Side-chain substitutions in a minibinder against a DUF4265 protein

The target was a DUF4265 domain-containing protein from Actinomycetes.

Target sequence: MAMVDLAPFDLGGMREQLWLRRTEEGGGYEVCCIPFYAYGLALGDVVAKSGEDTVDGLISKSGRRALRVFFADPRPPADSRSELRSAVDSAGLLSEWNGDRHVAIDVPEMSLMQPVFDSVQEEIQNGTAFWEWSDARNFGSA

Starting binder sequence: MELTVRIEYRGRRYDVRIREIGRDEEEGLIIFEVEVEGERFEIKLPSAEELIRYARAIGHTVVHQLERRR

The two are predicted to dock like this:
Amino acid sequence: MAMVDLAPFDLGGMREQLWLRRTEEGGGYEVCCIPFYAYGLALGDVVAKSGEDTVDGLISKSGRRALRVFFADPRPPADSRSELRSAVDSAGLLSEWNGDRHVAIDVPEMSLMQPVFDSVQEEIQNGTAFWEWSDARNFGSA
Amino acid sequence: MELTVRIEYRGRRYDVRIREIGRDEEEGLIIFEVEVEGERFEIKLPSAEELIRYARAIGHTVVHQLERRR
């Protein structure tokens, strides 16, 4: 595993732990998790390490994205979390939950995502859930 | 508490300002005002730490919805 410094993403003082696997070809590490906070990284990307355990650079992109959804209200009038889980499972998508109000969903291709968006549309419209793409910023940009 | 998040969307940059304006004591939530391009919205979160952690997702969503209405 290795740490990503989140200061470039306006989260100074925070770091995100990523699970990595050395590539068979060597010289890089494959991302084996779905990032929650870092931008410009996704499942299957190949990264470089600096020092002992710090992610330093992006070597290659897998072509995947991550959709991250944050459920801001713990008890919303319309709670979509079960519907989201069902939509993700029915679409055959991988996901990871950080607690019960933040989810990172692996997106191998966009054609699979409409049912996922449909499942949370009411909470997005009501302002009780928020979302973002993992590639809203590049990994190397400030 | 107050913070500003810069969001880039379709080649434009937006400053999204978020500031604490009150509390919902029955629900144990903090009420924040989100302002972007003169439009104002309210959101509720359990803590200021969560605002810091999720400000970019909040800003992205608000900008995206603002642009859909134009």

Every structure and binding effect described here was computed, not measured.

The binder substitution H60->K sharply decreased predicted affinity. H60, on the binder's helix, had rested against the target's W131 and E132. The mutant could not be placed reliably, so its contacts were unknown, but lysine may have been a poor replacement for the flat ring. The starting sequence remained the working design.

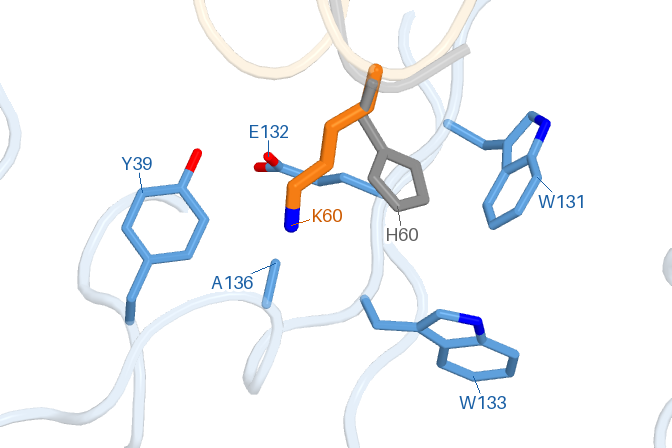
H60->K laid onto the earlier pose near target W131 and E132, with the old side chain gray, the new one orange and target residues blue. Throughout, dashed lines are the polar contacts of just the one model drawn; the text follows the consensus of the predictions, so the two can differ.

I58->T, also on the helix, was predicted to impair binding severely and was discarded. Isoleucine had lain against the target's F130, and with threonine no dependable complex emerged. A smaller, more polar side chain probably covered that aromatic ring poorly.

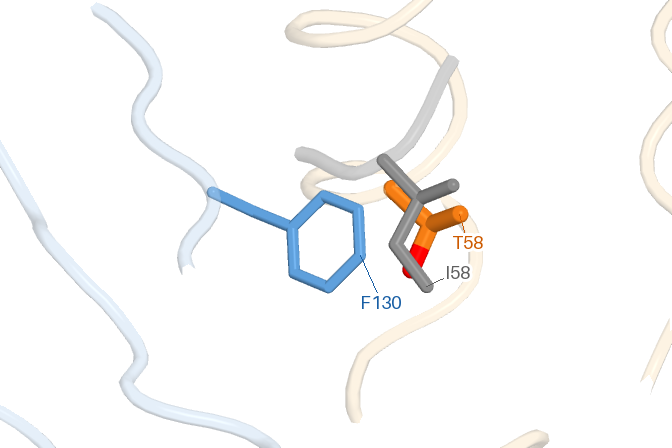
I58->T beside target F130.

With E27->V, the design was less likely to bind, by the model. This loop glutamate had formed a salt bridge with the target's R75, which valine only grazed. The charge pair may have mattered in this sequence, or branched valine may have suited the loop badly. E27 stayed.

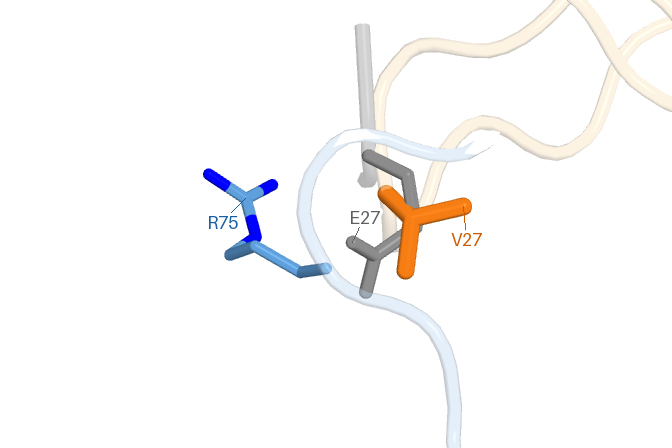
E27->V beside target R75.

K44->Y, on the binder's fourth strand, decreased predicted affinity and was dropped. Both side chains merely brushed the target's A72, so the contacts did not explain the loss.

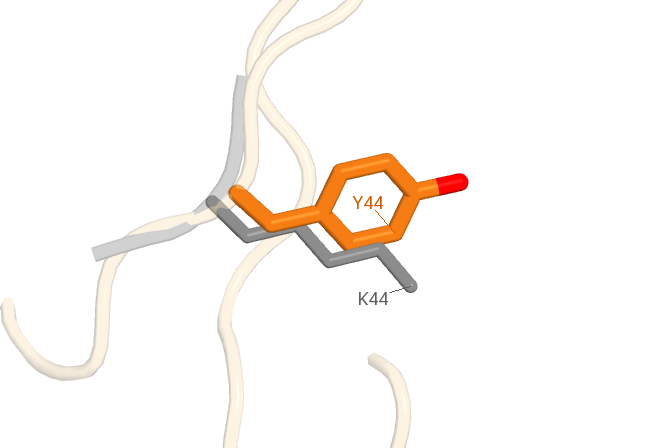
K44->Y, with no target residue near enough to draw.

A57->M was predicted to improve binding and entered the working design. From the helix, alanine had reached only the target's E132, whereas methionine also met R68, V69, F70, F130 and W131. Its long, flexible, nonpolar side chain apparently filled vacant space over the target's strands.

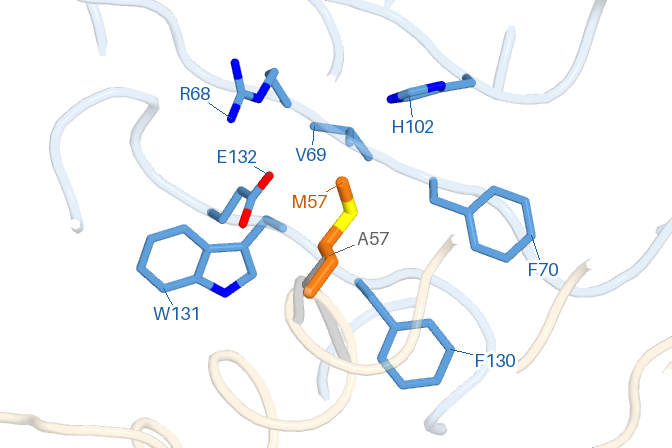
A57->M among target R68, V69, F70, F130, W131 and E132.

For I58->D + H60->W + Q65->Y, predicted affinity decreased steeply, and none was kept. The original helix residues had touched the target's F130, W131, E132 and I124, but the mutant had no trustworthy placement. Putting a charge against F130 was a plausible cause, given the threonine result, although the substitutions could not be judged separately.

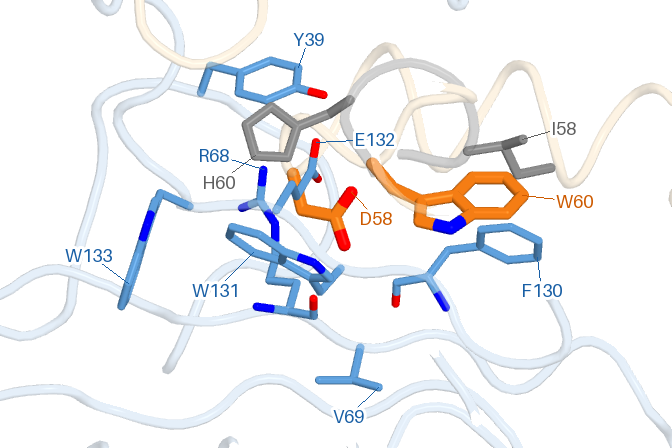
I58->D and H60->W laid onto the earlier pose near target Y39, F130, W131 and E132.

R53->L, on the helix, increased predicted affinity and was carried forward. Arginine had contacted the target's M14 and Y37. Leucine kept only M14 in this structure, and binder Q65 lost touch with target I124. Since no contact was gained, the benefit may have come from matching a nonpolar side chain to methionine.

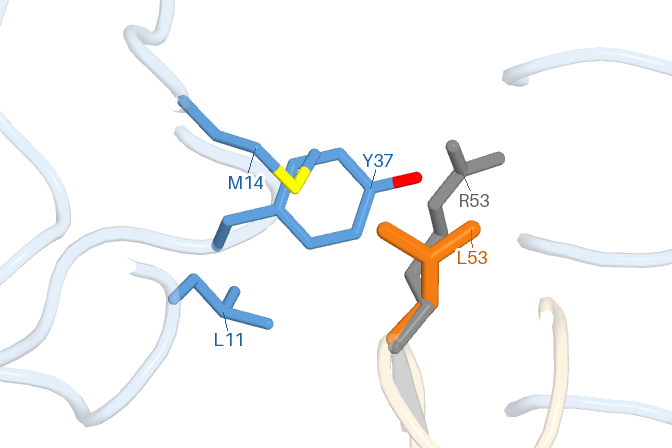
R53->L near target L11, M14 and Y37.

H60->R made binding more likely, by the model, and joined the working design. Histidine had simply leaned on the target's E132. Arginine formed a salt bridge with it, hydrogen-bonded to target Y39 and lay against Y39 and A136, while binder R56 gave up its contact with Y39. Since lysine had fared badly, albeit in an earlier background, arginine's reach and flat hydrogen-bonding tip probably mattered more than charge alone.

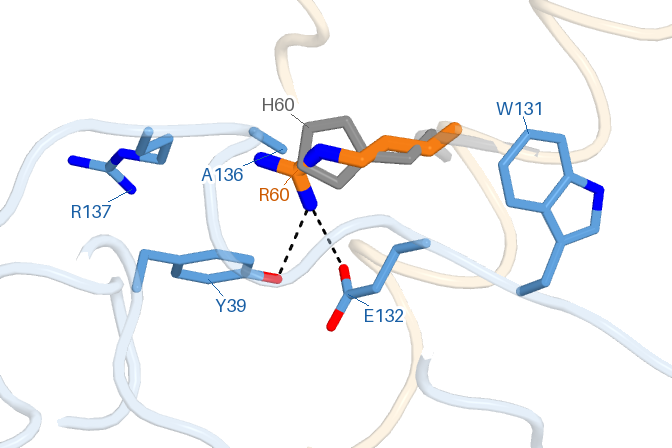
H60->R near target Y39, E132 and A136.

Y54->F + M57->F + Q65->Y was predicted to impair binding greatly and was set aside. Without its hydroxyl, binder residue 54 lost its hydrogen bonds to target Y37 and H102, along with its packing against Y37. Binder F57 kept methionine's partners, Y65 added a hydrogen bond to target W131, and binder R56 gained a salt bridge with target D10. The missing hydroxyl or the fit of the new rigid rings could have contributed, but no single cause was isolated.

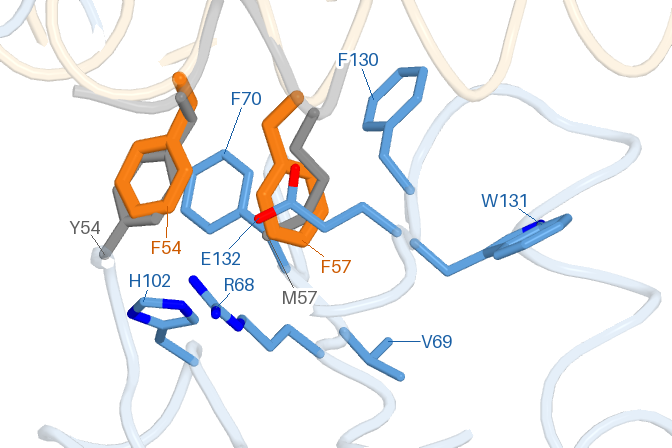
Y54->F and M57->F near target F70, H102, F130 and W131.

Predicted affinity increased with E27->R + L29->M + P46->E, and all were adopted. Binder residue 27 traded its salt bridge with target R75 for one with D73, plus a hydrogen bond to the R75 backbone. On the binder's third strand, M29 kept leucine's contact with target P74 and added D73. In a binder loop, P46 had rested on target R101, whereas E46 paired with that residue's charge and touched P74. Binder L45 lost contact with target F70 and A72. Better charge matching may have helped, but the credit belonged to the set.

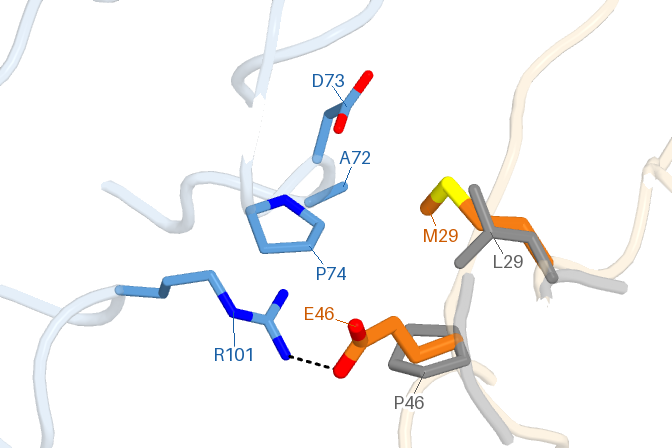
L29->M and P46->E near target A72, D73, P74 and R101.

H64->R left predicted affinity about the same and was not retained. Either side chain lay against the target's W131, though binder T61 lost its packing there in the mutant. Arginine found no charged partner at this helix position, perhaps explaining why it brought no gain.

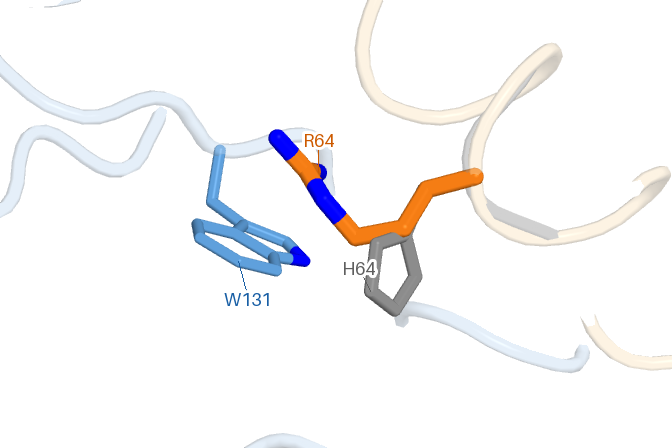
H64->R beside target W131.

The helix mutant Q65->K was about as likely to bind as the working design, by the model, so glutamine stayed. Packing against the target's I124 gave way to hydrogen bonds with the backbone of I124 and Q125. Such bonds compete with water, which may have made this an even trade.

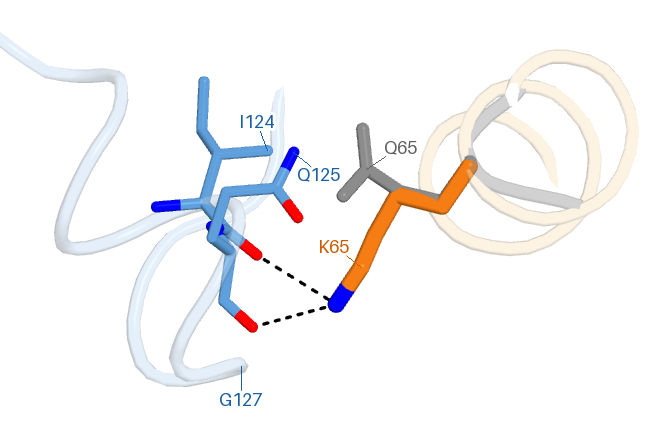
Q65->K near target I124, Q125 and G127.

Y54->H had little predicted effect on binding, and tyrosine was kept. Histidine preserved the packing against target F70 and H102 but lost contact with Y37 and the hydrogen bond to H102. Tyrosine's hydrogen bonds therefore seemed dispensable, and their loss alone was an unconvincing explanation for the earlier mutant containing Y54->F.

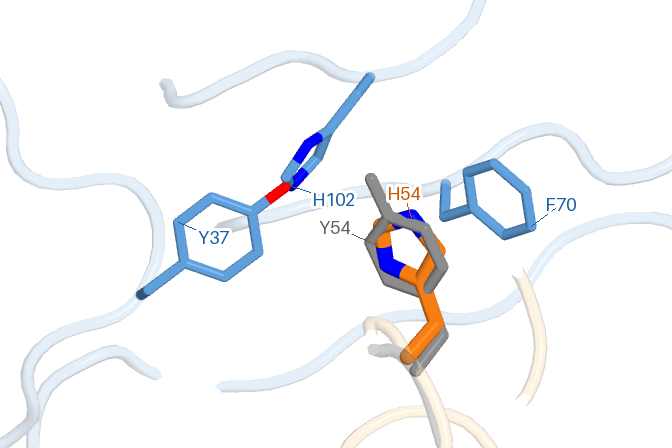
Y54->H near target Y37, F70 and H102.

After R27->A, predicted affinity was essentially unchanged, and the working design kept arginine. Alanine gave up the salt bridge to target D73 and the backbone hydrogen bond to R75, which it scarcely reached. This suggested that the earlier joint gain owed more to binder M29, E46 or both.

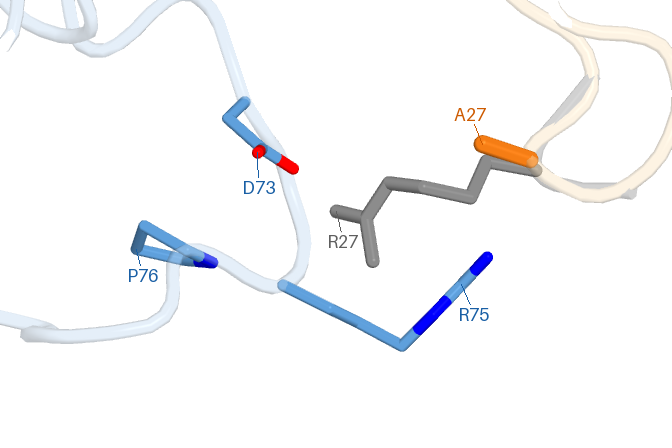
R27->A near target D73, R75 and P76.

I21->V, on the binder's second strand, was predicted neither to improve nor to impair binding and was not taken up. Neither residue made a lasting contact with the target, consistent with a conservative change outside the interface.

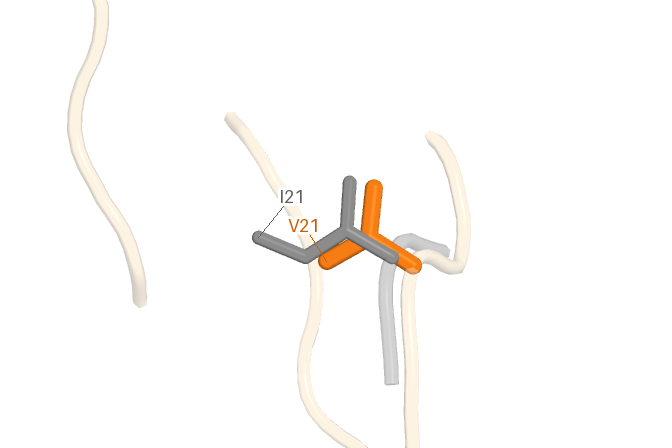
I21->V, with no target residue near enough to draw.

T61->M caused a large decrease in predicted affinity and was rejected. From the helix, threonine had nestled against the target's F130 and W131 and hydrogen-bonded to the W131 backbone. Methionine lost that bond while also reaching target F70 and E132, and the binder shifted. Binder I43 gained contact with target A72, and binder K44 with target D73 and R101. However, binder M29 parted from D73, and binder E46 from P74 and R101. The bulkier side chain probably both removed an anchor and displaced the binder.

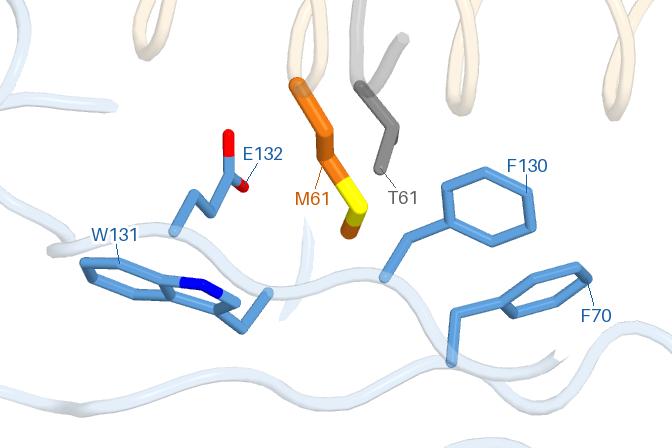
T61->M near target F70, F130, W131 and E132, with the old binder laid onto the new pose.

The best design overall carried E27->R + L29->M + P46->E + R53->L + A57->M + H60->R. Its predicted affinity was far higher than that of the start, and its interface was modelled with confidence.

Final binder sequence: MELTVRIEYRGRRYDVRIREIGRDEERGMIIFEVEVEGERFEIKLESAEELILYARMIGRTVVHQLERRR

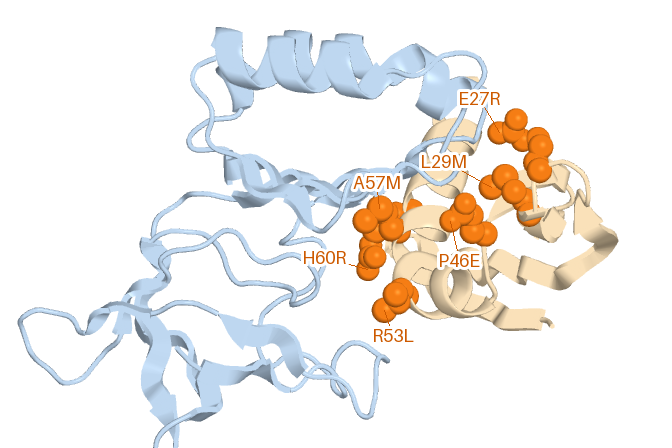
The whole final complex, with the target pale blue, the binder pale orange and side chains that differ from the start as orange spheres.

Against this target, the predictions favored a binder helix covering the target's F70, F130, W131 and E132. On that helix they favored flexible methionine at 57, nonpolar isoleucine at 58 and small, hydrogen-bonding threonine at 61. Flanking these, they preferred leucine at 53 against target M14 and arginine at 60 reaching target E132 and Y39. Binder M29 and E46, facing target D73, P74 and R101, were supported only as part of a group.

The predictions accepted tyrosine or histidine at binder position 54, and tolerated alanine at 27, arginine at 64 and lysine at 65. They argued against a small polar residue at 58, lysine at 60, methionine at 61, valine at 27 and tyrosine at 44.